# Side-chain edits in a minibinder against a YCII-related protein

The starting design is a helical minibinder of 65 residues, modelled against a YCII-related domain-containing protein from Uliginosibacterium sp. The target sequence may be a single domain of that protein.

Target sequence: MKYYVIESHFEKPFETFGDIVPQHRAWLQAWYDKGVLLCSGPKSDKTGGMLVGRADDISAMQALIDGDPYHRNGLARYRIQEFDAVKKAAVLEAG

Starting design: SIDLDKLTPEQRREFLAMPKGTRERLRKAFEEAKNNDPERFERHRNIYIDTLLEMFKDGGWDALF

A model of the two together, with the target as the first chain:
């Protein structure tokens, strides 16, 4: 099990996102339902968002990024960083 | 500029409840969205309008996430 920090950067003004916004939120929920996403939200500088996830390998996280409606429509670009969670809160030990 | 007569009654009520400065910024946002892609804006008009109305509320930035 590997952990991932995924940072996004918006490439377009948010006023233009339109109908992609509810699609993005549905995509987030699907990956939360799969247990892959742990948390996500806006960065404090409002340039994009941050997601934290976990999977057996990076291929699941690439599939997640490739399916993001923001990414697919050129509204955001992503950087991904894998790490080993050698220490983690007890709530993350479940499952 | 956005035509208030083309808002639903609920959208118009929500818009008019906002402070004047917020309404002006929101009108510019609607215009920008429409000018960016007029056909897509009209096809998804209610989604575009509802999303922007939500984003211009307190804490509304979170709606993008």
């Amino acid at each position: 099990m590997k952990y991932y920090v995924i940072e996004s950067h918006f490439e377009k003004p948010f006023e233009t996102f339109g109908d992609i916004v509810p699609q993005h939120r549905a995509w987030l929920q699907a990956w939360y339902d799969k247990g892959v996403l742990l948390c996500s939200g806006p960065k404090s500088d409002k340039t994009g968002g941050m997601l934290v996830g976990r999977a057996d390998d990076i291929s699941a996280m690439q599939a997640l990024i490739d399916g993001d409606p923001y990414h697919r429509n050129g509204l955001a670009r992503y950087r991904i960083q894998e790490f080993d969670a050698v220490k983690k809160a007890a709530v993350l030990e479940a499952g | 500029s956005i035509d208030l007569d083309k808002l639903t009654p609920e959208q118009r009520r929500e818009f008019l409840a906002m402070p004047k400065g917020t309404r002006e910024r929101l009108r510019k946002a609607f215009e920008e969205a429409k000018n960016n892609d007029p056909e897509r804006f009209e096809r998804h008009r209610n989604i575009y309008i509802d999303t922007l109305l939500e984003m211009f509320k307190d804490g509304g930035w979170d709606a993008l996430f």

The binder meets the target with three helices and its final residue. From helix 2, A29 and N36 lie against target E15 and T16, while binder E32 sits near the similarly charged E15. Helix 3 follows the target's helical stretch from F14 to P22: binder R40, H44 and I47 gather around D19, Y48 covers G18, T51 touches V21, L52 meets E15, and M55 and F56 rest on F14.

In helix 4, binder W61 and L64 both contact target F10 and F14, and the terminal F65 lies across strand residues F10, G41, P42, G48 and G49. All structures and binding outcomes described here are computed, and none has been measured.

## F65→Y

With F65→Y, the binder's hold on the target is predicted to loosen relative to the starting design. The original phenylalanine covers target F10, P42 and the neighbouring glycines, whose lack of side chains lets a ring approach the backbone closely. Tyrosine keeps the ring and adds a hydroxyl, but this variant cannot be placed reliably on the target, so its contacts offer no explanation. F65 stays.

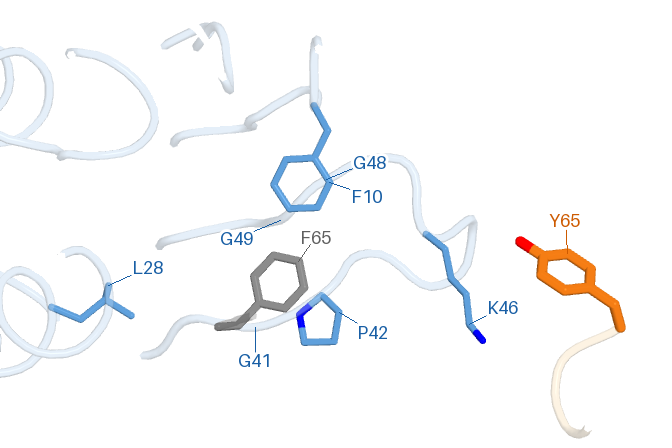
F65→Y laid onto the earlier design's pose near target F10, G41, P42, G48 and G49, with the old side chain gray, the new one orange and target residues blue. Here and below, any dashes link polar atoms that lie close in one sampled model; a bond that most other predictions lack is treated as absent in the text.

## L52→W and L64→G

As a result of L52→W and L64→G, predicted affinity decreases. Binder L52 lies against target E15, while L64 touches F10, F14 and V21 and hydrogen-bonds through its backbone to Y70. The variant has no dependable binding position. Tryptophan may crowd the first site, and glycine both removes a nonpolar side chain and tends to destabilize helices. Either edit could be responsible, and neither is kept.

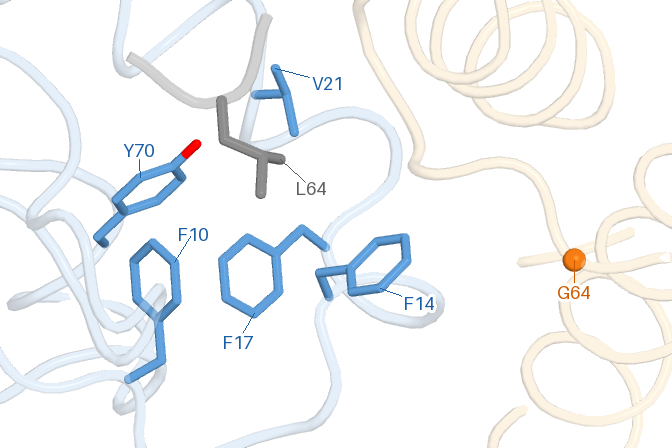
L64→G laid onto the earlier design's pose, with target F10, F14, F17, V21 and Y70.

## Y48→F

The Y48→F variant's modelled engagement with the target intensifies. The tyrosine in helix 3 covers target G18, and phenylalanine keeps that contact while also reaching T16. Nearby, binder R40 gains hydrogen bonds to the backbone of target T16 and F17, although binder L64 loses touch with V21.

Removing the hydroxyl may let the ring settle closer to the target helix without burying a polar group. This becomes the best design so far, and F48 is carried forward.

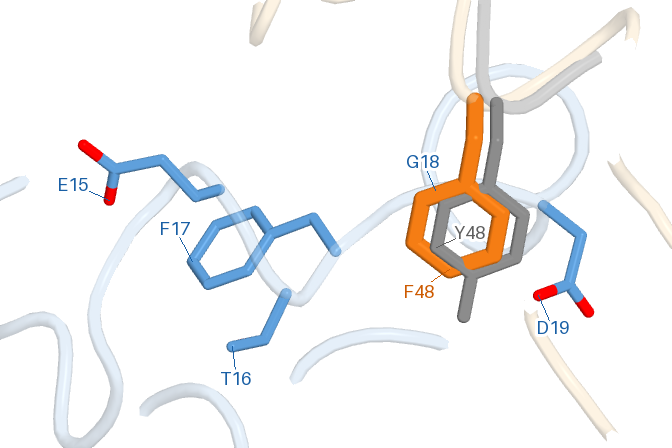
Y48→F beside target E15, T16, F17, G18 and D19.

## L52→Q

For L52→Q, the computed verdict is a greatly impaired binder. In the best design so far, L52 rests against target F14 as well as E15. Glutamine is of similar size but ends in a polar amide, and with it the model finds no convincing arrangement of the complex. A plausible reading is that the surface beside F14 needs nonpolar cover. L52 is retained.

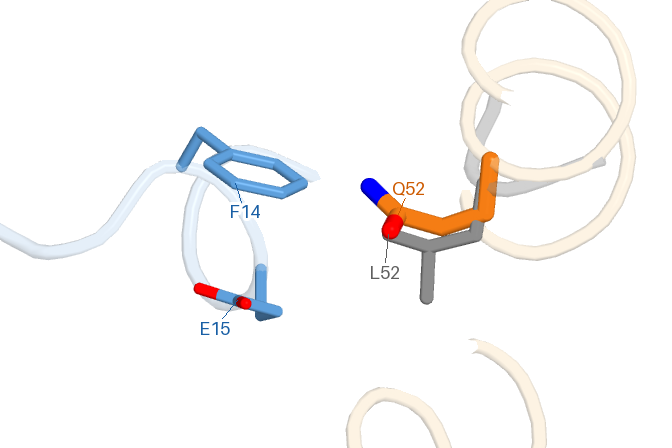
L52→Q laid onto the earlier design's pose, next to target F14 and E15.

## F65→V

Once F65→V is present, the binder's grip is expected to weaken. Valine still touches target G41, P42 and G49, but gives up the ring's contacts with F10 and G48. Elsewhere, binder L64 loses F10, L52 loses F14 and E32 loses E15, while binder E54 gains a salt bridge to target R25.

Valine appears too small to span this patch, and the new ion pair evidently does not make up for the lost packing. The edit is dropped.

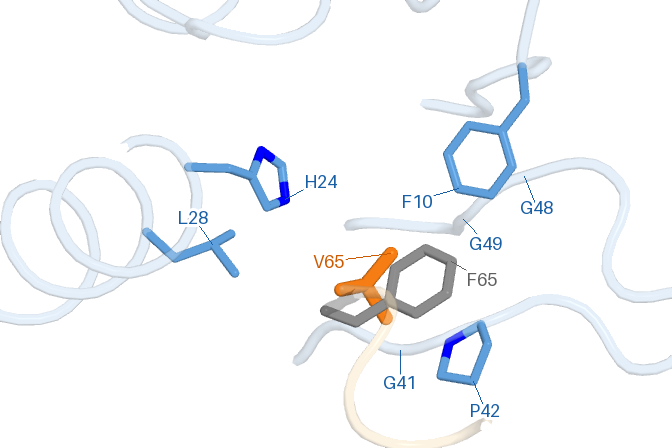
F65→V among target F10, H24, L28, G41, P42, G48 and G49.

## A29→H and I47→R

Together, A29→H and I47→R lower the predicted affinity. Binder A29 only grazes target E15, whereas histidine lies against both F14 and E15. At position 47, isoleucine touches target D19 and P22, but arginine keeps only D19 and forms no salt bridge with it.

Losing nonpolar contact with the proline may outweigh the histidine's added reach, though the two effects cannot be separated. The best design so far keeps A29 and I47.

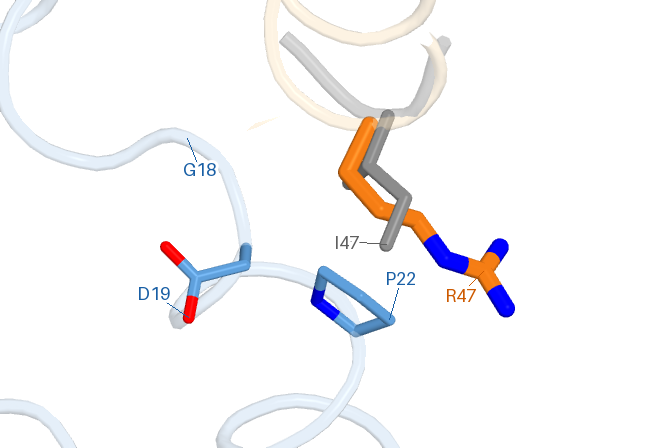
I47→R near target G18, D19 and P22.

## L52→R

The L52→R variant's engagement with the target is predicted to fade sharply. Arginine might seem a good partner for target E15, but the leucine it replaces also covers F14, and the variant has no well-defined bound position. As with glutamine, the likely difficulty is a polar end group where a hydrocarbon side chain fits. Leucine stays.

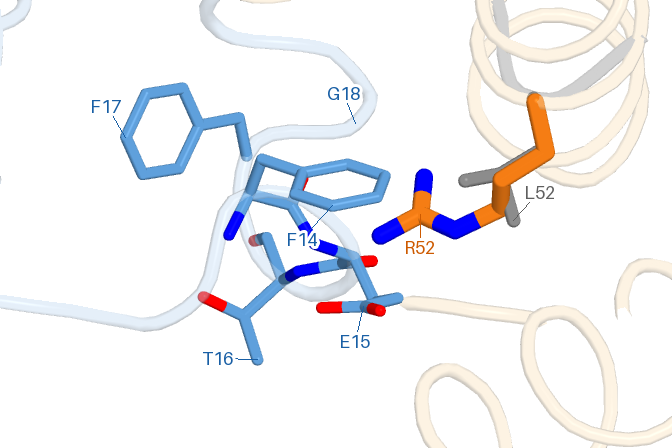
L52→R laid onto the earlier design's pose, along target F14 to G18.

## H44→R

The verdict on H44→R is a much poorer binder in the model. Binder H44 rests against target D19, which already forms a salt bridge with binder R40. Another arginine could in principle pair with that aspartate, yet the variant cannot be docked with any certainty. The long, charged side chain may fit badly in a space that suits a compact ring. H44 is kept.

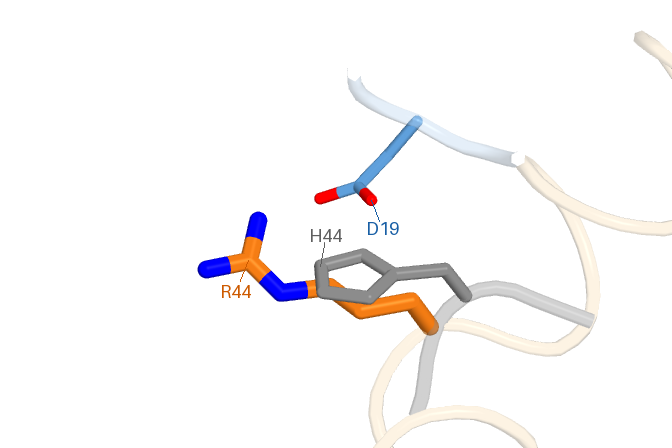
H44→R beside target D19.

## F48→I

With F48→I in place, the predicted hold loosens greatly. Phenylalanine lies over target T16 and G18, and substituting isoleucine leaves the binding geometry unresolved. Both residues are hydrophobic, which suggests that shape matters here: a flat ring can lie along the backbone exposed at a glycine, whereas a shorter, branched side chain may not cover it. F48 remains.

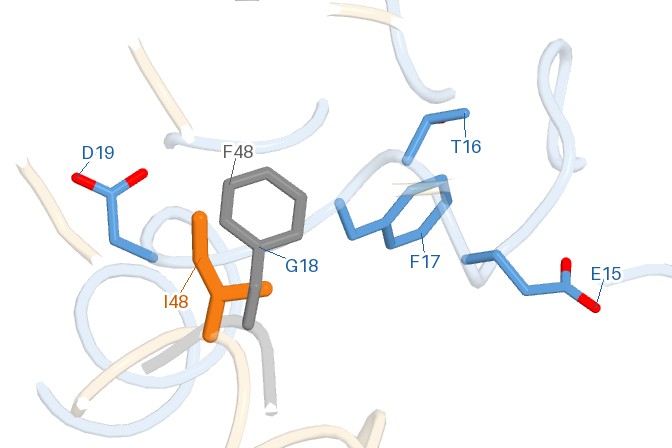
F48→I facing target E15 to D19.

## H44→E

As a result of H44→E, computed affinity falls steeply. The histidine's contact with target D19 gives way to an uncertain placement of the whole binder. Glutamate would put a negative charge beside the aspartate, so repulsion is a reasonable guess. Since arginine also fares badly, however, the broader inference is that this position prefers histidine's compact, largely neutral ring to a flexible side chain of either charge. The edit is discarded.

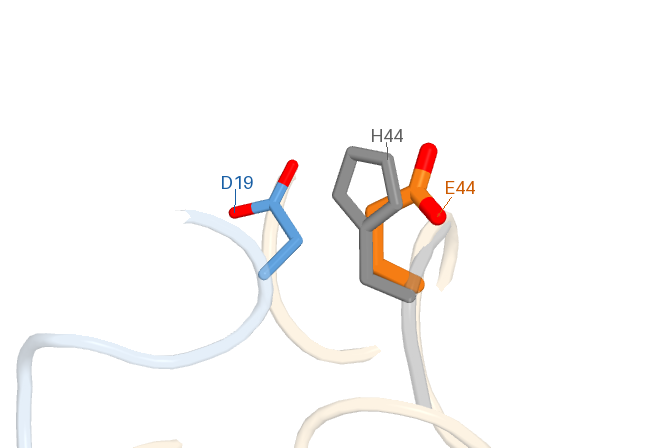
H44→E beside target D19.

## I47→T and L64→F

Engagement is expected to weaken in the variant carrying I47→T and L64→F. Threonine keeps the isoleucine's contacts with target D19 and P22, though it offers less nonpolar surface. At position 64, leucine touches target F10 and F14, while phenylalanine meets F14, F17 and V21 instead. The backbone hydrogen bond to Y70 persists.

Thinner cover of P22 or the loss of F10 could each account for the decline. Neither edit is carried forward.

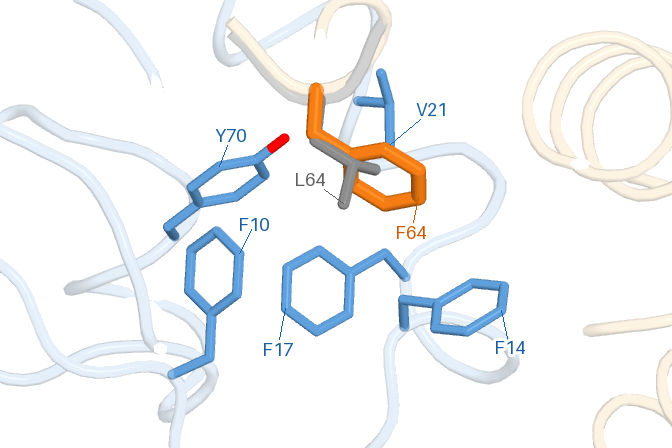
L64→F among target F10, F14, F17, V21 and Y70.

## E32→D and F48→L

For E32→D with F48→L, the predicted verdict is a severely impaired binder. Aspartate shortens the side chain that touches target E15 but keeps its negative charge, and leucine removes the ring over T16 and G18. No trustworthy bound arrangement emerges. The result agrees with the ring preference suggested by isoleucine at position 48, although a contribution from D32 cannot be excluded. Both edits are set aside.

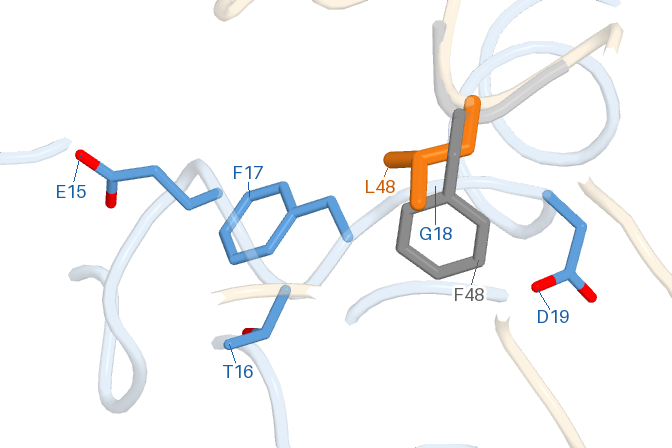
F48→L laid onto the earlier design's pose, by target E15 to D19.

## W61→G

When W61→G is present, the modelled hold becomes far weaker. The tryptophan in helix 4 spans target F10, F14, P42 and K46, linking the target's helical face to its strands and adjoining loop. Without it, the binder's position on the target is undetermined. Glycine presumably leaves this broad surface uncovered and may also loosen the helix. W61 is retained.

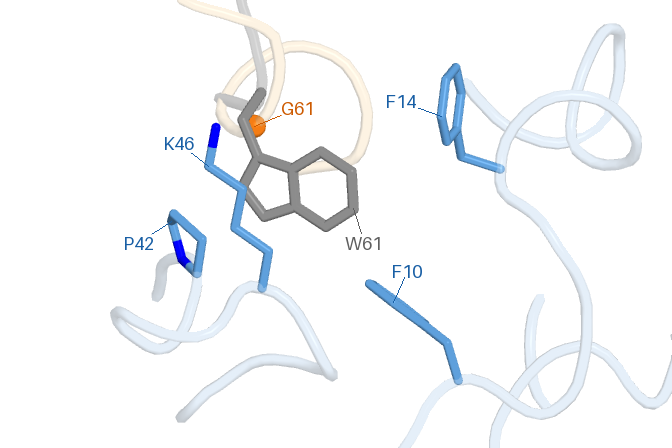
W61→G with target F10, F14, P42 and K46.

## E32→V and F65→Y

As a result of E32→V and F65→Y, predicted affinity increases. Valine keeps the contact with target E15 while removing the negative charge beside it. Tyrosine still covers target F10, G41, P42 and G49, loses the packing against G48, and adds a hydrogen bond to the backbone of G49. Binder L64 no longer touches F14.

Relief of repulsion and the new hydrogen bond are both plausible contributors. F65→Y alone fared worse in the starting design, but it is now accompanied by both F48 and V32, so neither new edit can be given the credit. The pair is carried forward in the best design so far.

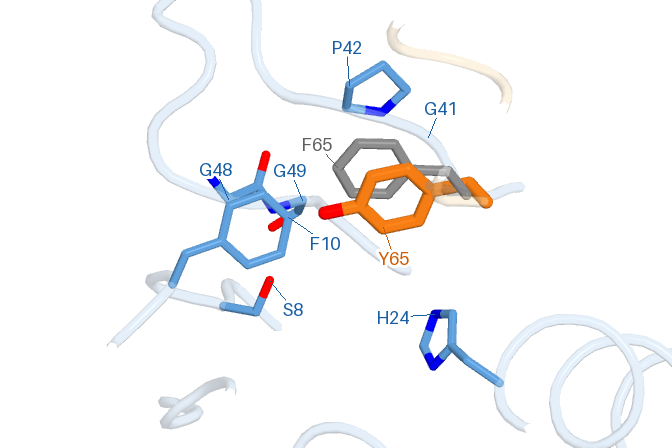
F65→Y near target S8, F10, H24, G41, P42, G48 and G49.

## A63→T

The A63→T variant's engagement with the target is predicted to strengthen. In helix 4, both alanine and threonine hydrogen-bond through their backbone to target R25, and the new side chain adds no further contact. The contacts therefore do not explain the gain. T63 joins the best design so far.

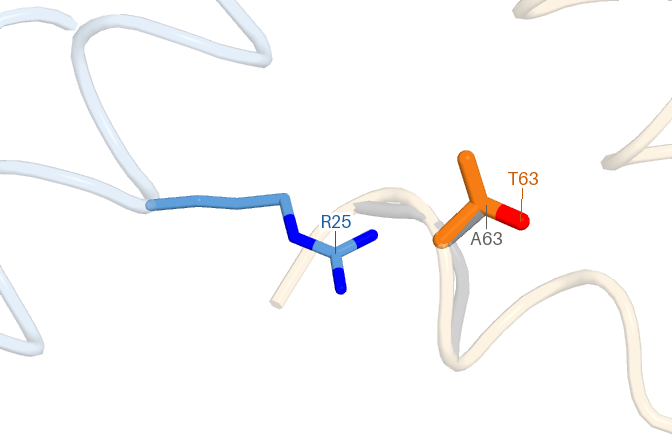
A63→T next to target R25.

## W61→Y

The computed verdict for W61→Y is a far weaker binder. Where tryptophan reaches target F10, F14, P42 and K46, tyrosine makes no consistent contact with the target. Taken with the glycine result, this suggests that the site needs the breadth of tryptophan's fused rings, which a single aromatic ring does not supply. W61 stays.

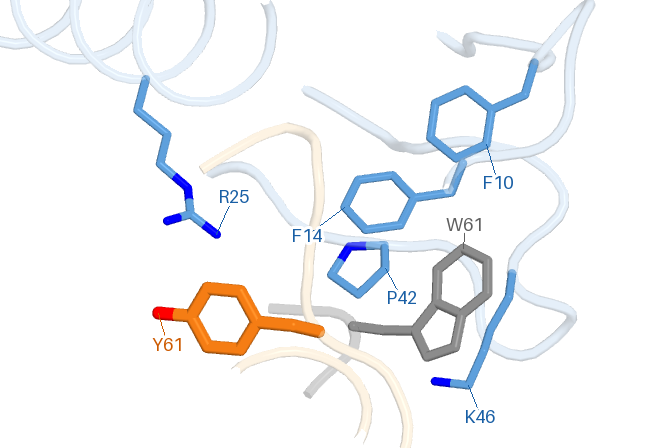
W61→Y with target F10, F14, R25, P42 and K46.

## The final design

The best design overall carries E32→V, Y48→F, A63→T and F65→Y. It is predicted to bind far better than the starting design, and its interface is modelled with confidence. In this complex, binder L64 lies against target F10 and F17, and Y65 hydrogen-bonds to the backbone of both G48 and G49.

Final design: SIDLDKLTPEQRREFLAMPKGTRERLRKAFEVAKNNDPERFERHRNIFIDTLLEMFKDGGWDTLY

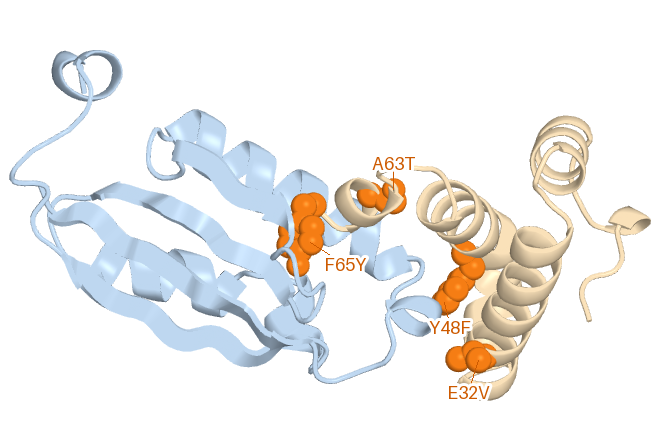
The whole final complex, with the target pale blue, the binder pale orange and the side chains that differ from the start shown as orange spheres.

## What the target wants from a binder

The predictions favor closely fitted nonpolar cover of the target's F10, F14 and P42 surface. That means tryptophan at binder position 61, leucine at 52 and an aromatic ring at 65, where tyrosine is favored only in the company of F48 and V32. Along the target helix, they favor phenylalanine at binder position 48 over T16 and G18, and histidine at 44 against D19. Binder R40, never varied, pairs with D19 and bonds to the neighbouring backbone.

Support for I47, L64 and an uncharged residue at 32 is less direct, because those positions change only in paired edits. Threonine at 63 is favored for reasons the contacts do not reveal.

The predictions argue against smaller side chains at binder positions 61 and 65, aliphatic replacements for the ring at 48, polar residues at 52, and arginine or glutamate at 44. An acidic residue on the target is not in itself a reason to add a positive charge: every design that introduces arginine beside E15 or D19 is predicted to bind less well.